The target was the tautomerase cis-CaaD-like domain-containing protein from Actinomycetes.

Target sequence: MPLWQLFVPEDAYTEEEKLDLGDRITNIYSDNFDLPRFYTTVIFHDLKPASFLVGGEMRGKFVQVVIVHAARTAGQIAERLGVSEADVNNVFLKLAHEALDPYVPGRGYESELHVENVPHETWNIDGMEPPPPWSEVEKKWARENRSSPYTGADL

Starting minibinder: NRRRERRRERRLERDDEFGFRFLELLAERILRRLRGKDPDLERRLRESLEEARAAYAAEEATDDPGAAEAEERIERELLAEIRSVPAEA

Predicted complex (target, then binder):
């Protein structure tokens, strides 16, 4: 995890455009935070107008984005760098908007997004507790782009 | 693309924890908070940011391993300057 859920108008994006945007989103984390690429999940929800209300009304050009972090929460990064969570959040939102720019404001869509940070202990991959952030096992998973069994001695 | 993949591989190999764009944006955010408050720190961070931008652009323009090593060193210097900013107590 990161998990991105994009709630979009039906027919807003072609399959090729969804693949490109999904790659741009995944690159945020692999380029800037050295996360394993397989940690990033991007889900598109194509919604009919009556299933997508803003202010109580159908709105045809709107994208909602829900983002969940466990491996690089604002708290983890802020602690690692000795900076405020507010600064980390501000910068992450800029990275997120850069990835979305060609496909959301660049298509004339309004949007809303937010980030939810969840405790590492609530997160599981293939029945395993994911390795601690910045651990040697996390780096191995990043190099191999897959999970693998590990023990406390591997940390 | 291939250059992005090579940068990622080098960061993982050298244990560099944060990429350039994140550090660049973080430095810019901190500079806005420091405006008029600590001129010496503001100057040092701005200079380090400008050096990092120049090194990143130079590395993008070539496949020379020396350019990649210089860019990596300058990014670590930028990170060190970011870490030198006192936390709001």
């Amino acid at each position: 995890m990161p998990l991105w859920q994009l709630f979009v108008p039906e027919d807003a994006y072609t399959e090729e455009e969804k693949l490109d945007l999904g790659d741009r989103i995944t690159n945020i984390y692999s380029d800037n935070f050295d996360l394993p690429r397989f940690y990033t999940t991007v889900i598109f929800h194509d919604l009919k107008p009556a299933s997508f209300l803003v202010g109580g009304e159908m709105r045809g050009k709107f994208v909602q984005v829900v983002i969940v972090h466990a491996a690089r929460t604002a708290g983890q990064i802020a602690e690692r760098l000795g900076v405020s969570e507010a600064d980390v959040n501000n910068v992450f939102l800029k990275l997120a908007h850069e990835a979305l720019d060609p496909y959301v404001p660049g298509r004339g869509y309004e949007s809303e997004l937010h980030v939810e940070n969840v405790p590492h202990e609530t997160w599981n991959i293939d029945g395993m507790e994911p390795p601690p952030p910045w651990s040697e096992v996390e780096k191995k998973w990043a190099r191999e782009n897959r999970s693998s069994p590990y023990t406390g001695a591997d940390l | 693309n291939r250059r992005r993949e090579r940068r990622r591989e080098r960061r993982l190999e050298r244990d560099d924890e944060f990429g350039f764009r994140f550090l660049e944006l973080l430095a810019e955010r901190i500079l806005r908070r420091l405006r008029g408050k600590d001129p010496d720190l503001e100057r040092r961070l701005r200079e380090s940011l400008e050096e990092a931008r120049a090194a990143y652009a130079a590395e993008e323009a070539t496949d020379d391993p020396g350019a990649a090593e210089a860019e990596e060193r300058i990014e670590r210097e930028l990170l060190a300057e970011i870490r030198s900013v006192p936390a709001e107590a």

All structures and binding effects described here were computed, and would need testing at the bench.

The first variant made the binder substitutions R4K and F18R. R4 had touched target N27 and formed a salt bridge with D31, while F18, in a loop, had nestled among target F33, I77, R80, L81 and W134. The variant came out far behind the starting design in the prediction. K4 kept the salt bridge, but R18 only grazed the target. A charged side chain probably suited this largely hydrophobic pocket poorly, although neither substitution was tested alone.

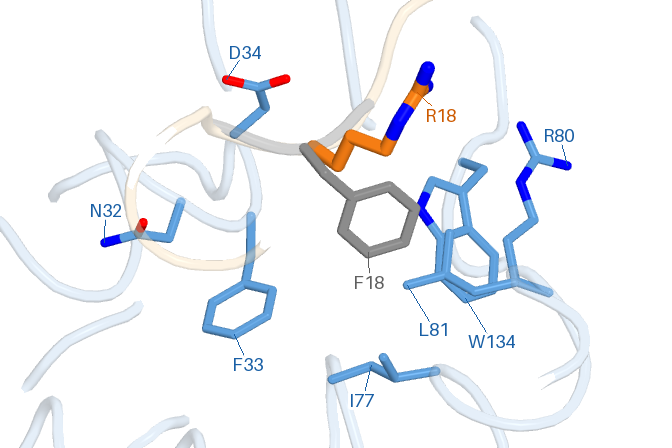
Binder F18R is shown with target N32, F33, D34, I77, R80, L81 and W134, with the old side chain gray, the new one orange and target residues blue. In every panel, a dashed line is a polar contact in that particular model; the text counts only contacts that most of the models share.

Next, R8Q was paired with F18K at the same pocket. Binder R8, in helix 1, had rested on target S30 and hydrogen-bonded to the backbones of L35 and A142. This was a much poorer predicted binder than the starting design, which remained the incumbent. Q8 retained only the L35 bond, and K18 gave up the phenylalanine's packing, again suggesting that a flexible cation could not replace the ring.

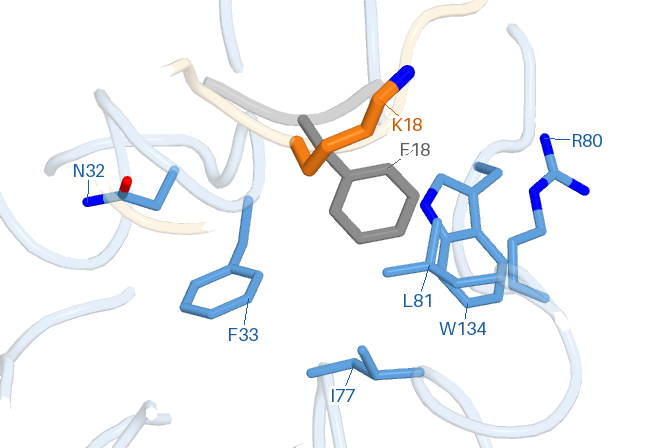
Binder F18K is shown with target N32, F33, I77, R80, L81 and W134.

L26Q and V85I changed a helix 2 leucine that lay against target V91 and a loop valine that brushed target G82. The pair underperformed heavily in silico. Q26 met target L81 instead, I85 made no lasting contact, and binder R8 and F22 lost hydrogen bonds to the target. A polar amide at the edge of the hydrophobic patch may have disturbed how the whole binder sat.

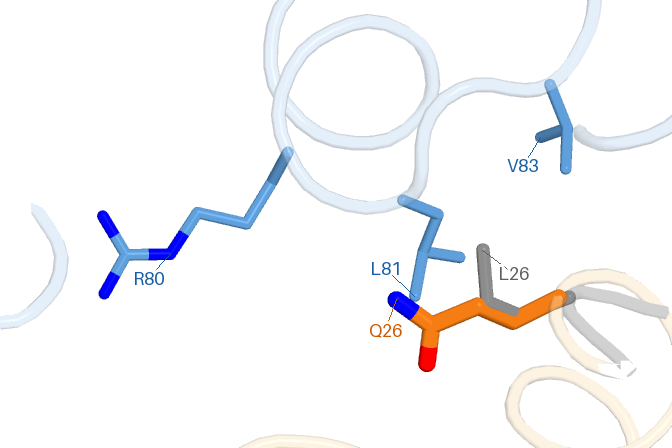
Binder L26Q is shown with target R80, L81 and V83, with the old binder overlaid on the new pose.

L25I and R33M both fell in helix 2, where L25 had packed against target V91, K94 and L95, and R33 had formed a salt bridge with target D87. The variant scored below the incumbent. I25 kept the same partners, whereas M33 scarcely reached D87. Losing the charge pair was a plausible cause, though isoleucine's lower helix propensity could also have mattered.

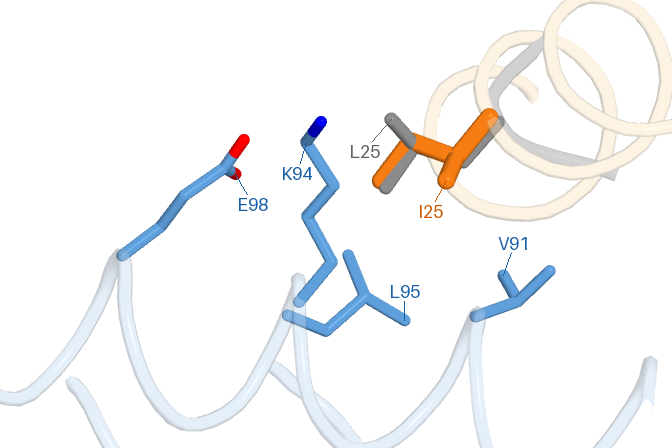
Binder L25I is shown with target V91, K94, L95 and E98.

L25M changed that leucine again, alongside R83E in helix 4. Binder R83 had touched target L81 and hydrogen-bonded to the backbone of R80, despite their like charges. The combination was predicted to be deleterious. M25 preserved the leucine's contacts, but E83 only skimmed L81 and formed no salt bridge with R80. The arginine's contacts may have been worth more than relief from repulsion, although methionine's effect could not be separated.

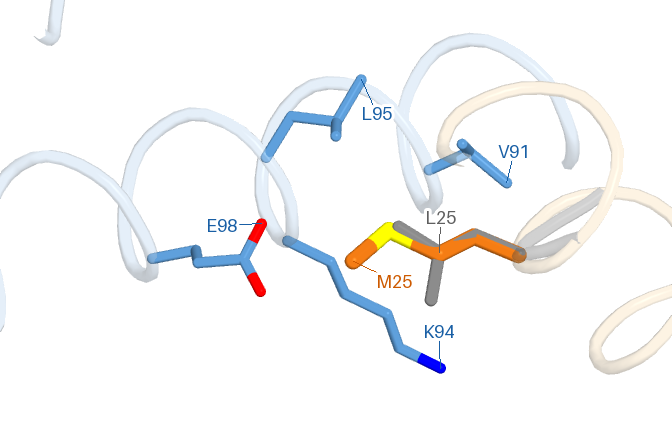
Binder L25M is shown with target V91, K94, L95 and E98.

R8Y replaced the arginine that reached target S30, L35 and A142, and E59A altered a helix 3 residue with no stable target contact. This variant came out ahead in the prediction and became the incumbent. Y8 lost the A142 hydrogen bond but kept the one to L35, and packed against S30, D34 and L35. The ring's broader packing was the likeliest explanation, though alanine might have helped by stabilizing its helix.

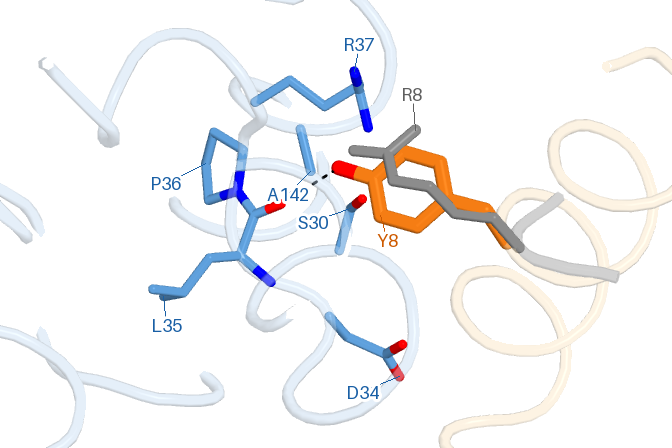
Binder R8Y is shown with target S30, D34, L35, P36, R37 and A142.

On that background, R6A and L79A trimmed a helix 1 arginine with no regular target partner and a helix 4 leucine that grazed target L81. They were predicted to be neutral and were not kept. A6 stayed free of the target and A79 still grazed L81, suggesting that neither larger side chain had contributed much.

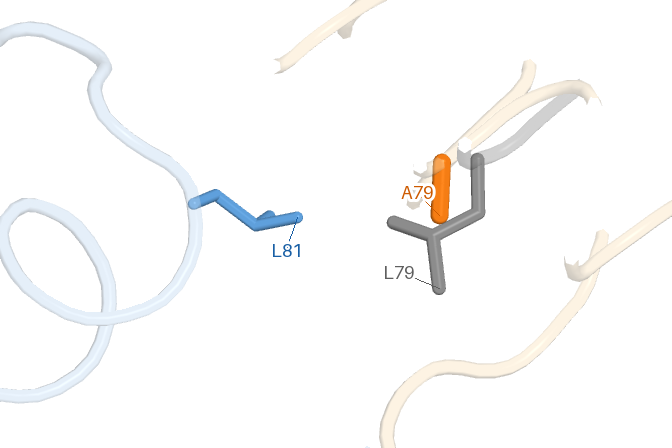
Binder L79A is shown with target L81.

E17G came with E75T. Binder E17, in the loop beside F18, had formed a salt bridge with target R80 and leaned on W134, while E75 in helix 4 had no persistent contact. The variant scored about level with the incumbent, which stayed. G17 lost both interactions but made a backbone hydrogen bond to target D34, and binder R29 gained a hydrogen bond to target N90. These gains may have offset the loss.

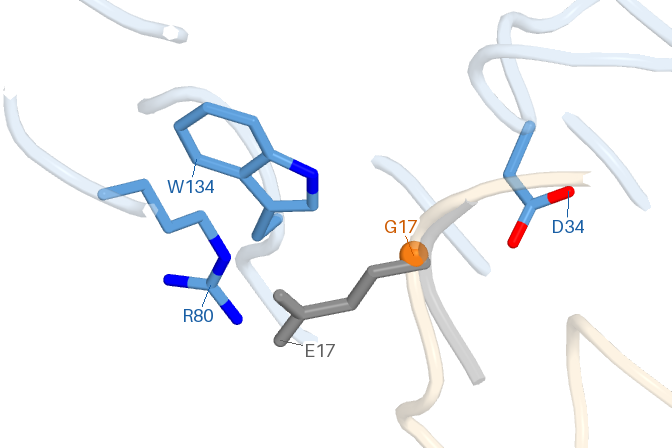
Binder E17G is shown with target D34, R80 and W134.

R14T, in the same loop, and E71D, in helix 4, changed residues that had not steadily engaged the target. The variant outperformed the incumbent in silico, and both substitutions were carried forward. T14 lightly brushed target K139, D71 remained unengaged, and binder A87 now settled against target V83. These small changes did not clearly explain the gain.

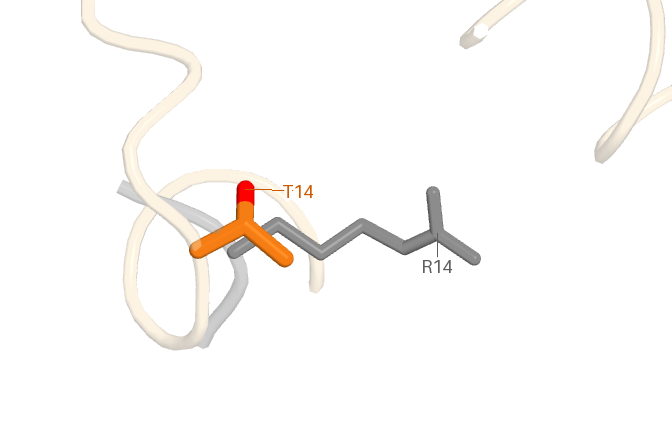
Binder R14T is shown, with no target residue near enough to draw.

E17G, removing the side chain that met target R80 and W134, was then combined with E88D, at a tail residue that had skimmed target S84 and A86. The pair came out behind the new incumbent in the prediction. G17 made only glancing contacts, D88 had no lasting ones, and binder D15 approached the like-charged target E136. Without the earlier backbone bond to D34, the lost salt bridge may have been less well compensated.

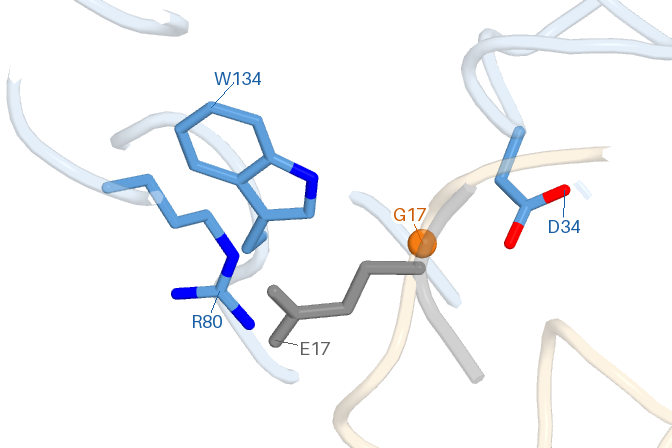
Binder E17G is shown near target D34, R80 and W134.

Another variant coupled E17G with E77D, at a helix 4 position outside the interface. It was a poorer predicted binder. D77 stayed out of contact and G17 merely brushed target N32 and D34, consistent with a cost for giving up R80 and W134 without a replacement bond.

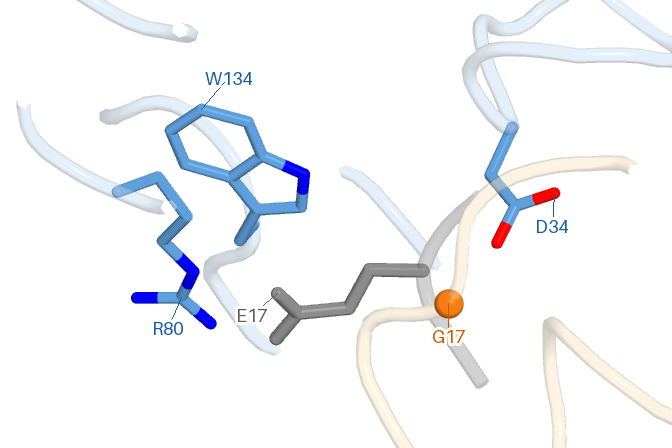
Target D34, R80 and W134 are drawn around binder E17G.

L25M and R29D altered helix 2, where L25 had covered target V91, K94 and L95, and R29 had touched target N90 and formed a salt bridge with D87. The variant scored far below the incumbent. The binder shifted, with D29 now against target K94 and M25 reaching target N32, while binder R4 lost its salt bridge and Y8 some of its packing. Repulsion between the new aspartate and target D87 probably contributed, since the earlier L25M variant had shown no such shift.

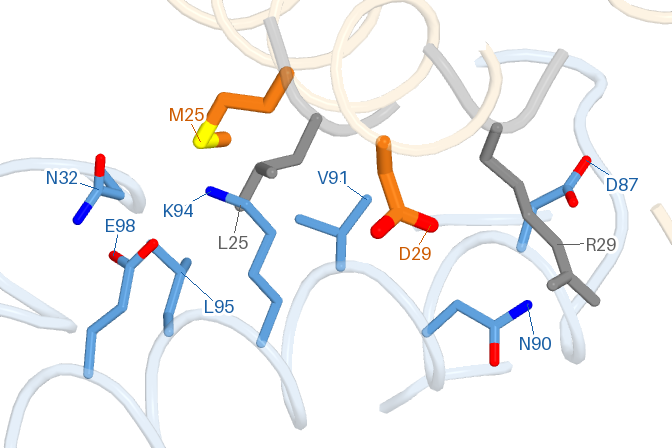
Binder L25M and R29D are shown with target N32, D87, N90, V91, K94, L95 and E98.

R29K changed the same partner of target D87, together with E17G opposite target R80 and W134. This pairing underperformed in silico. K29 still touched D87 and N90 but formed no salt bridge, and G17 made only faint contacts. Lysine may have lacked arginine's reach, although E17G might have accounted for the decline by itself.

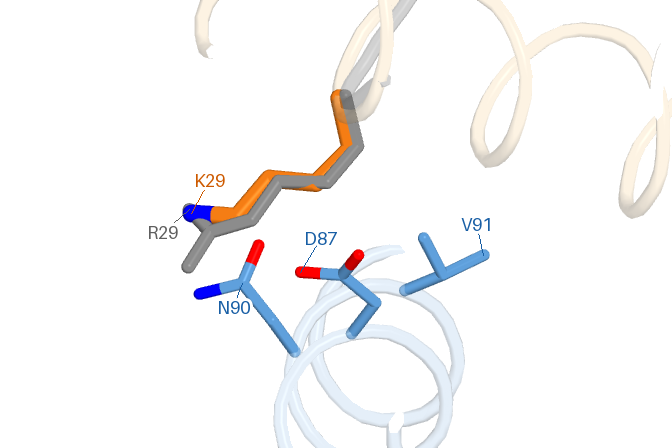
Binder R29K is shown with target D87, N90 and V91.

E17G was also tried with A89V, at the binder's C-terminus, which had no consistent target contact. The combination was predicted to be deleterious. V89 found no partner, G17 again hardly engaged the target, and binder D15 sat near the like charge of target E136. Repeated declines with different accompanying substitutions suggested that E17 mattered, at least once T14 and D71 were present.

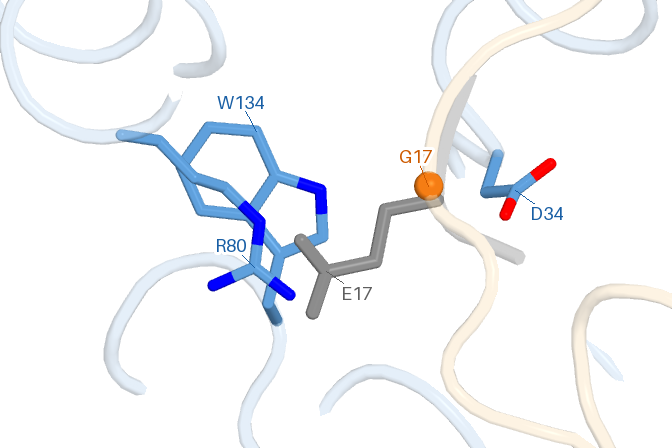
Binder E17G is shown beside target D34, R80 and W134.

F18Q and F22I replaced the pocket phenylalanine and its neighbor in helix 2. Binder F22 had packed among target N32, F33, I77, L81, V91 and L95, with its backbone hydrogen-bonded to N32. The variant fell far behind in the prediction. Q18 retained only L81, while I22 touched only N32 and F33 and lost the hydrogen bond. A polar amide and a smaller branched side chain apparently could not fill the space the rings had occupied.

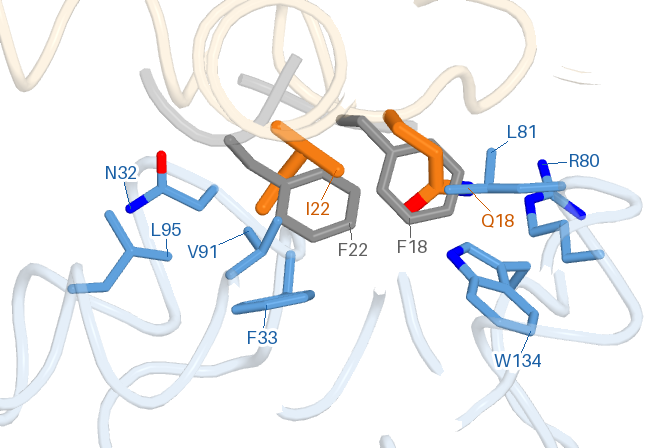
Binder F18Q and F22I are shown with target N32, F33, R80, L81, V91, L95 and W134.

The best design overall carried R8Y, R14T, E59A and E71D. It was a better predicted binder than the starting design, and its interface was modelled with confidence.

Final sequence: NRRRERRYERRLETDDEFGFRFLELLAERILRRLRGKDPDLERRLRESLEEARAAYAAAEATDDPGAAEADERIERELLAEIRSVPAEA

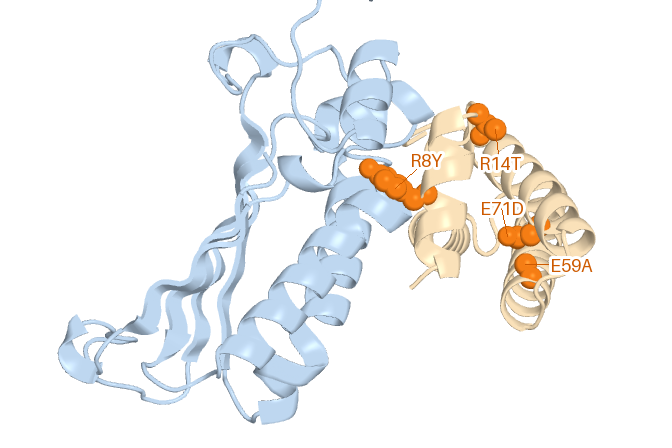
The final complex is shown with the target pale blue, the binder pale orange and side chains that differ from the start as orange spheres.

The predictions favored a binder with aromatic F18 and F22 filling the hydrophobic surface around target F33, I77 and L81, and leucines at 25 and 26 covering target V91. Around that core they favored complementary charges: binder R29 and R33 facing target D87, and binder E17 facing target R80. Salt bridges from binder R4, R11 and R21 to target D31, D34 and E98, respectively, were also retained, though their value was not isolated. Tyrosine appeared to suit binder position 8, against target S30, D34 and L35, as did arginine at 83, against target L81. Because substitutions came in pairs, these preferences remained inferences. The predictions most strongly disfavored variants that put charged or polar side chains at binder positions 18 or 26, or an acid at 29 opposite target D87.